# Nanobody replacements at the surface of a bacterial adhesin

The target was an adhesin from Pseudomonadota, possibly a single domain of it.

Target sequence: MAGDVEKGTTGEAGSVTGGRPTPKQSEIDVGNDLPEGAIPQPSFKDGESVPYGTPGSVRPDYCVGNICSIEVKNYNIETNSSGLIDNVSKQAIQRAENLPDGMVQDIVIDTRGQSVTQVQRDIIKEVIIAKSGGIIKSNNIRFR

Starting nanobody, numbered sequentially rather than by an antibody scheme: EVQLVESGGGLVQAGGSLRLSCVASGITVSTAKLAWYRQPPGNERDWVATIIKRKLYYADSVKGRFTVSRDNAKNTLYLQMNSLEPEDTATYYCWDLLRKIWGQGTLVTVSS

Predicted starting complex, target first:
């Protein structure tokens, strides 16, 4: 990517060294971990794939097979775990009617560069499951 | 003003059945994102089941025994509870997931 300027350290590489990734870098890294055939930013409305920009559509970060709402979150857990929980839960509820039937919503929470305990992770998952009304299941919440 | 009013609770023997109702006003049940939660005595509220359009979600502990449905003409959400166990004893609440509105609850007691 000629001409890219990295935030505060390097130009075009975009990687975060020694600390927290940027939200964009989190999305890129998760995308690179996905199996071949992953579709970035597909758009859905009323259970159907629709063109980008269609009014009222939803657009997850990635779709792989029937896991068509893969969302990458990069929140500061110590200062804003409630914001993460609220965002994930509300988004899941709002997206549920627009995603195709049988699609699974999957959440990847990027905690690199943070000290997050297993107790904190378990609590975040428990509350997301409860507040999403069971739309998000335990095995569809991953931390990286 | 949005209101949710639960009814249909009562005392039932283990193995029995009950149907709970949640009558809504100020919102349309057919388009709302609604759920049932329950609060066992002395415990926190637990999620039971959710309905969004045609999509149904059930907690593992009730799957196969409980069924959610709607009557759009009566603007009412139902919870059919079969094969009740003492562990199902709780106050049951209807909940609007996005508007964050609870009903007042209806008590279900399942005796041994």
């Amino acid at each position: 990517m000629a001409g890219d300027v990295e935030k505060g350290t390097t130009g075009e590489a975009g990687s975060v060294t020694g600390g927290r990734p940027t939200p964009k870098q989190s999305e890129i890294d998760v995308g690179n971990d996905l199996p071949e055939g992953a579709i970035p930013q597909p758009s859905f409305k009323d259970g159907e794939s629709v063109p980008y920009g269609t009014p009222g559509s939803v657009r997850p970060d990635y779709c792989v097979g029937n896991i068509c709402s893969i969302e990458v979150k990069n929140y500061n857990i110590e200062t804003n775990s409630s914001g993460l929980i609220d965002n994930v839960s509300k988004q899941a509820i709002q997206r549920a009617e627009n995603l195709p039937d049988g699609m699974v919503q999957d959440i990847v929470i990027d905690t690199r560069g943070q000290s997050v305990t297993q107790v904190q992770r378990d609590i975040i998952k428990e509350v997301i499951i409860a507040k999403s009304g069971g739309i998000i299941k335990s095995n569809n919440i991953r931390f990286r | 003003e949005v209101q949710l009013v639960e009814s249909g609770g009562g005392l039932v023997q283990a193995g029995g059945s009950l149907r709970l109702s949640c009558v809504a006003s100020g919102i349309t049940v057919s388009t709302a994102k609604l759920a049932w939660y329950r609060q066992p005595p002395g415990n926190e509220r637990d999620w039971v089941a959710t309905i969004i359009k045609r999509k149904l979600y059930y907690a593992d502990s009730v799957k196969g025994r409980f069924t959610v449905s709607r009557d759009n003409a009566k603007n009412t959400l139902y919870l059919q509870m079969n094969s009740l166990e003492p562990e199902d004893t709780a106050t049951y609440y209807c909940w609007d997931l996005l508007r964050k509105i609870w009903g007042q609850g209806t008590l279900v007691t399942v005796s041994s």

All structures and binding effects here were computed, and none has been tested by experiment.

## CDR2 and CDR3 around the target's I93–E97 helix

The first replacement, I52V in CDR2, was predicted to boost binding. Isoleucine had rested against the target's A96, E97 and I135, while valine, one carbon smaller, kept only A96 and E97. A lost contact does not explain a gain, though the smaller side chain may have fitted more easily against the helix. This design became the baseline.

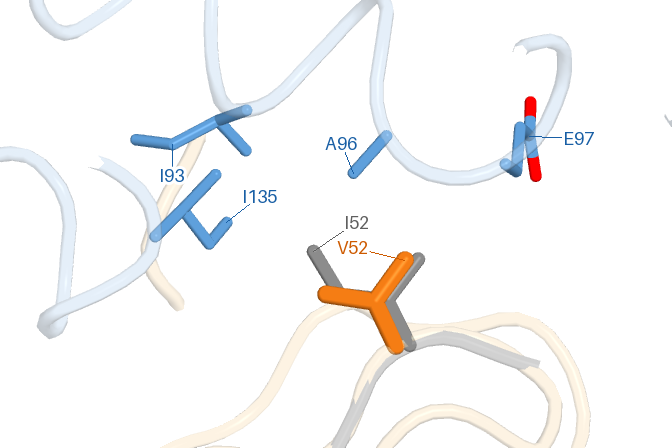
I52V beside target A96, E97 and I135, with the old side chain in gray, the new one in orange and target residues in blue. The close-ups each come from a single predicted structure, whose polar contacts are dashed; the text counts only contacts that most of the models share.

K55R, also in CDR2, gave a poorer predicted binder and was dropped. Lysine had hydrogen-bonded to the backbone of target A96 and L99, and had both packed against and formed a salt bridge with D101. Arginine kept the polar contacts and added a bond to the target's P100 backbone, but lost the packing. The extra hydrogen bond apparently did not make up for the altered fit.

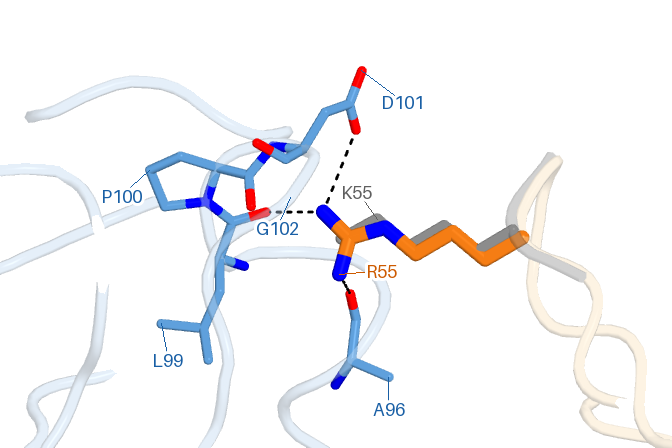
K55R with target A96, L99, P100 and D101.

In CDR3, L98R was predicted to diminish binding. Leucine had lain against target I93 and Q94, whereas arginine found no stable partner. The binder's K53 gained a hydrogen bond to the backbone of target E97, but the lost packing probably mattered more. The baseline stayed at I52V alone.

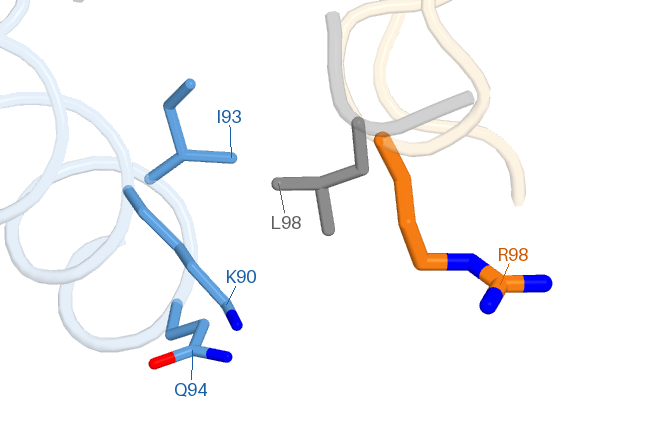
L98R near target K90, I93 and Q94.

Next came K33P+R54H+K55R+L97F, a better predicted binder that became the new baseline. In CDR1, proline kept the contact with target I93 but gave up lysine's salt bridge to E97. In CDR2, H54 hydrogen-bonded to target D101, which R54 had only grazed, and R55 kept lysine's polar contacts without its packing. In CDR3, F97 reached beyond target I93 to S132 and G133.

Elsewhere in the binder, K53 gained a bond to the backbone of target E97, and L98 came away from target I93 and Q94. With all these replacements arriving together, this design could not show which was responsible.

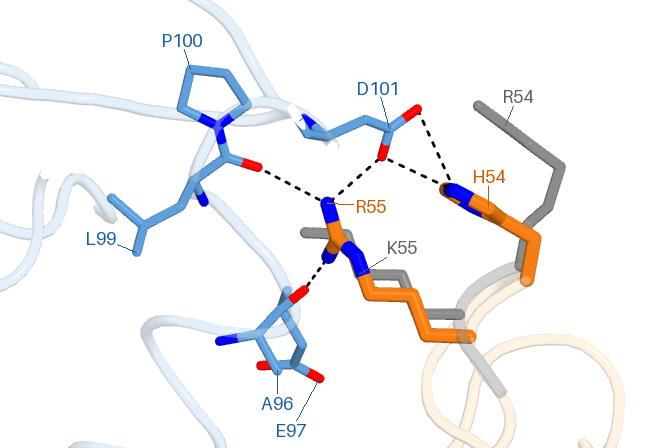
K55R and R54H with target A96, E97, L99, P100 and D101.

## CDR2 facing target A96, D46 and I135

V52W was predicted to diminish binding sharply and was discarded. Valine had sat against target A96 and E97, but with tryptophan the complex could not be modeled reliably. Since valine had also outperformed isoleucine, the likely reason was too little room for a bulky ring.

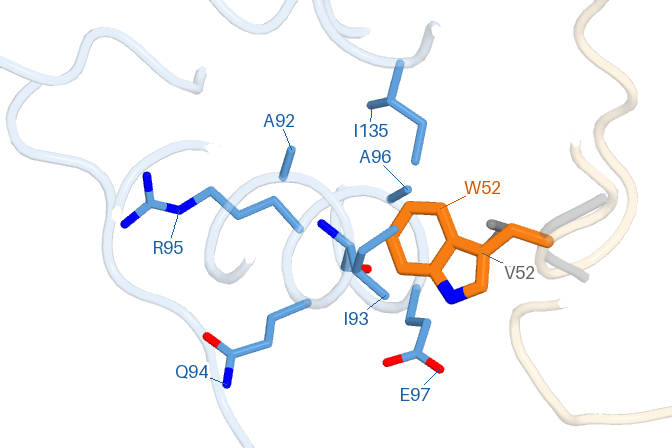
V52W, overlaid on the baseline's pose, beside target A92 through E97 and I135.

With K53V, the nanobody was a much poorer predicted binder. Lysine had formed a salt bridge with target D46, lain along E97 and bonded to its backbone. The valine design had no dependable binding mode, plausibly because a short, uncharged side chain could supply neither the reach nor the charge. K53 was retained.

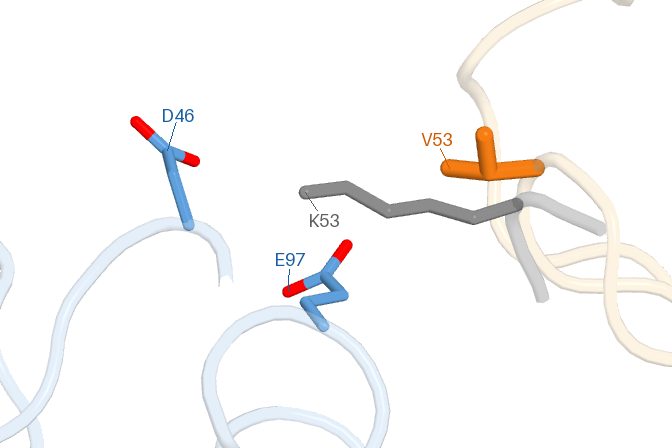
K53V, overlaid on the baseline's pose, with target D46 and E97.

Y57L made a poorer predicted binder, so tyrosine stayed. Both side chains touched target I135, and the differences appeared nearby: binder V52 lost its contact with target E97, and binder R55 lost its bonds to the backbone of target A96 and L99. The aromatic ring may have helped hold the rest of CDR2 in position.

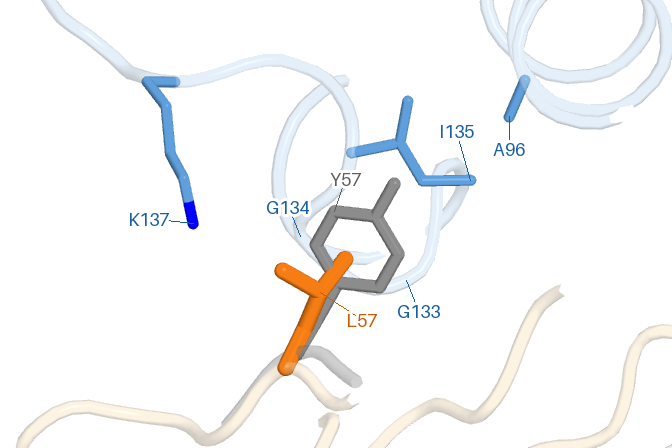
Y57L with target A96, G133, G134, I135 and K137.

## Contacts with the target's G133, D101 and D46 loops

F97L, which restored the original CDR3 residue, was predicted to diminish binding greatly. Leucine still met target I93 but no longer reached S132 and G133. Binder L98 regained contact with target I93, while binder K63 came close to the like-charged target K137. This single reversal showed that F97 mattered to the modeled baseline, probably because its ring spanned two parts of the target surface, and it was kept.

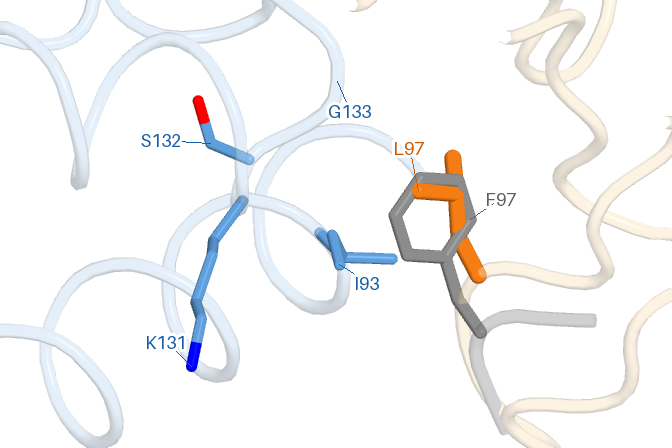
F97L with target I93, K131, S132 and G133.

The combination P33D+T50L+R55G+L98F was a far poorer predicted binder and was set aside. In the baseline, P33 touched target I93, T50 hydrogen-bonded to the backbone of target G133, R55 engaged target A96, L99 and D101, and L98 brushed target E97. No trustworthy complex emerged for comparison. Removing threonine's hydroxyl and arginine's whole side chain could both have hurt, but no single replacement could be blamed.

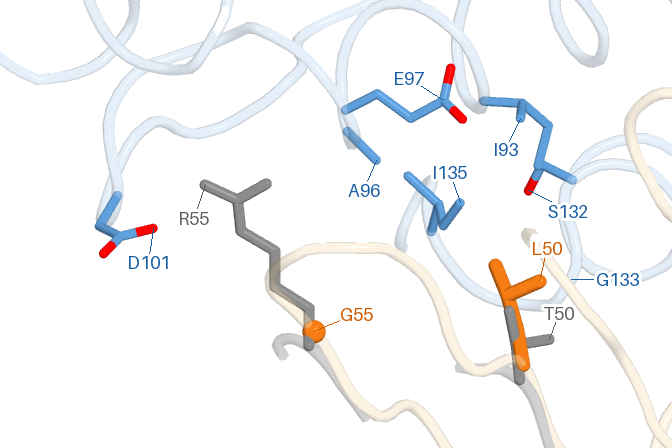
R55G and T50L, overlaid on the baseline's pose, with target A96, D101, S132 and G133.

R55Y was predicted to diminish binding severely, leaving the baseline unchanged. Arginine had paired with target D101 and donated hydrogen bonds to the backbone of A96 and L99; with tyrosine, the nanobody's placement became uncertain. Lysine and arginine had both made those contacts, which suggested a need for a flexible, positively charged donor.

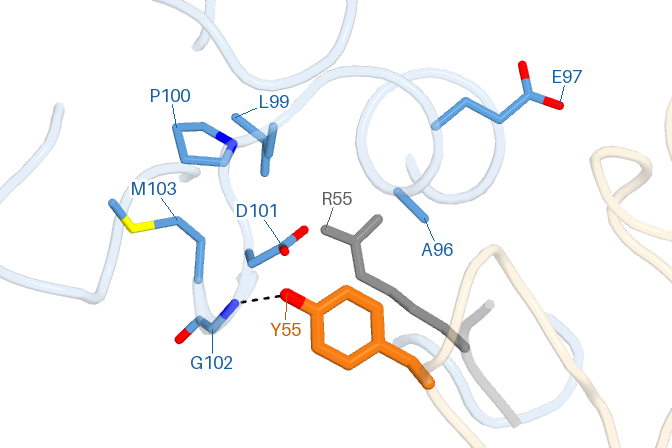
R55Y beside target A96, L99, P100 and D101.

K53N produced a much poorer predicted binder and was not kept. Asparagine preserved the hydrogen bond to the backbone of target E97 but lost the packing on that residue and the salt bridge to target D46. Taken with K53V, this implied that lysine's length and charge mattered, and that the backbone bond alone was insufficient.

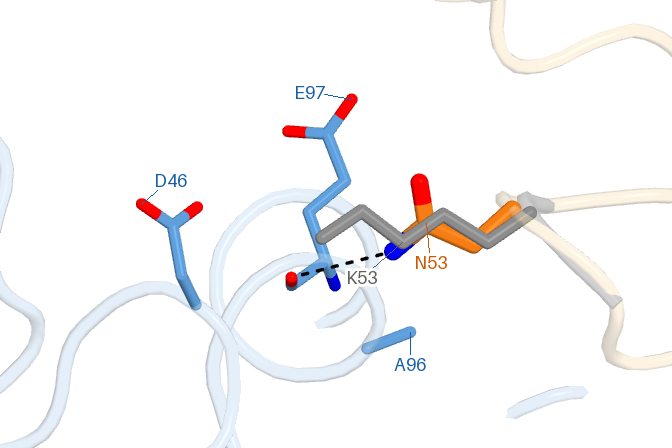
K53N with target D46, A96 and E97.

## The CDRs around target E97

L98R, tried again on the current baseline, was predicted to boost binding and was carried forward. Here leucine had only skimmed target E97, and arginine formed a salt bridge with it.

The surroundings offered a likely reason for the reversal. At the earlier attempt, binder L98 had packing to lose and binder K33 was already paired with target E97. After the four-replacement design that introduced P33, that packing was gone and the glutamate was free for a new partner.

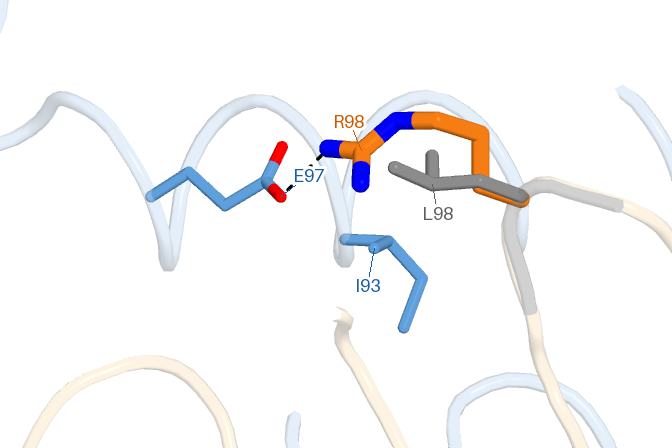
L98R with target I93 and E97.

T31L in CDR1 left predicted binding essentially unchanged. Threonine had made no lasting contact, and leucine only just reached target E97, consistent with a position at the edge of the interface. The baseline kept T31.

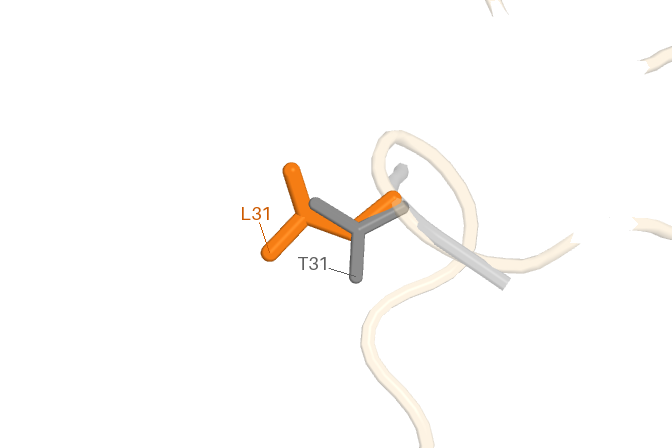
T31L, with no target residue close enough to be drawn.

P33K+V52L+R55K+F97L was predicted to diminish binding by a wide margin and was rejected. The replaced residues had touched the target's I93–E97 helix and its D101 and G133 loops, and the new design could not be placed with confidence. F97L had been very costly alone, and leucine may have crowded position 52, but their shares here could not be separated from the others.

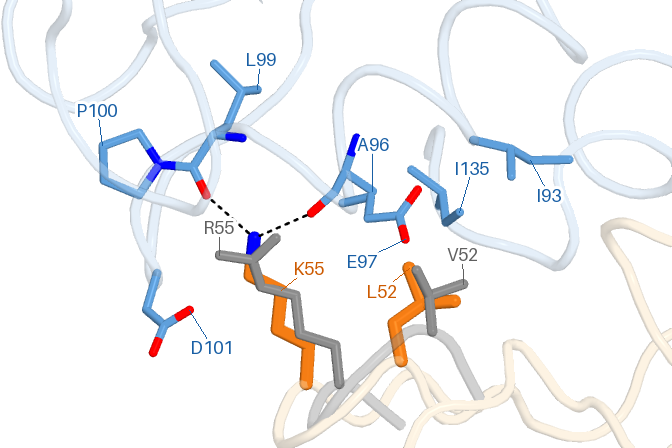
R55K and V52L with target A96, E97, L99, P100, D101 and I135.

T31I+V52K+R55K+R98H gave a far poorer predicted binder, again without a reliable complex. Lysine put a long, charged side chain where V52 had fitted against target A96 and E97, and a mostly neutral histidine was unlikely to preserve R98's salt bridge to target E97. Either could have contributed, but neither was tested alone.

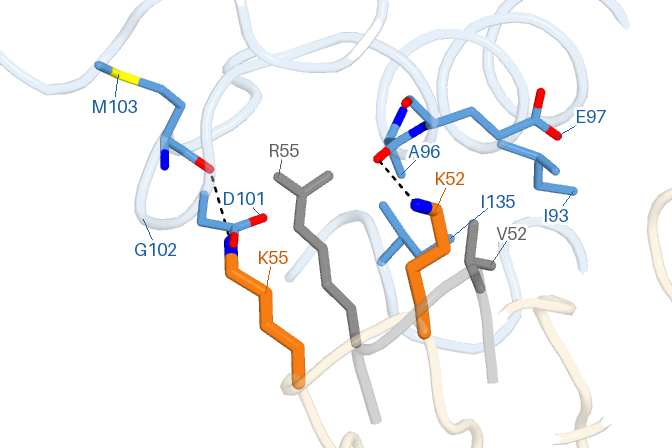
R55K and V52K with target I93, A96, E97, D101 and I135.

## The whole interface

The best design was I52V+K33P+R54H+K55R+L97F+L98R, a far better predicted binder than the starting nanobody, with a confidently modeled interface.

Final sequence: EVQLVESGGGLVQAGGSLRLSCVASGITVSTAPLAWYRQPPGNERDWVATIVKHRLYYADSVKGRFTVSRDNAKNTLYLQMNSLEPEDTATYYCWDFRRKIWGQGTLVTVSS

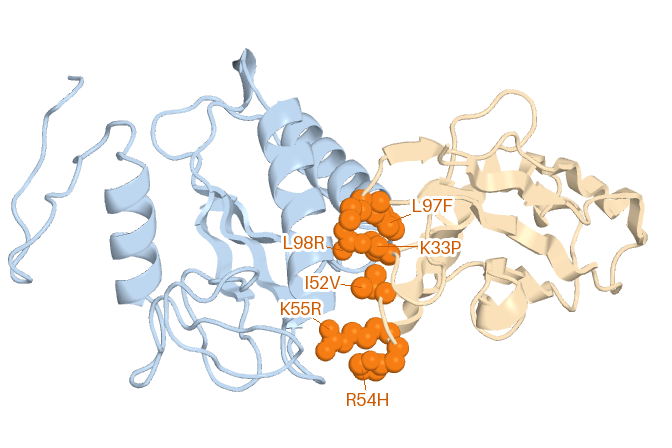
The final complex, with the target in pale blue, the binder in pale orange and side chains that differ from the start as orange spheres.

The predictions favored close packing combined with long, positive side chains facing the target's acidic residues. For packing, that meant a small valine at binder position 52 against target A96 and E97, phenylalanine at 97 across target I93, S132 and G133, and tyrosine at 57 on target I135. For charge, it meant binder K53 at target D46 and binder R98 at target E97, the latter helping only in the background without K33. Binder position 55 suited lysine or arginine for target D101 and the nearby backbone, with lysine ahead in the only direct comparison.

Binder P33 on target I93 and H54 on target D101 belonged to the best design, although their individual value was not established. Binder Y37, W47 and T50 supplied hydrogen bonds to the target backbone at A130 or G133 in both the starting and final models.

The predictions disfavored bulk at binder position 52, short neutral residues at 53, tyrosine at 55, and leucine in place of the aromatic rings at 57 and 97.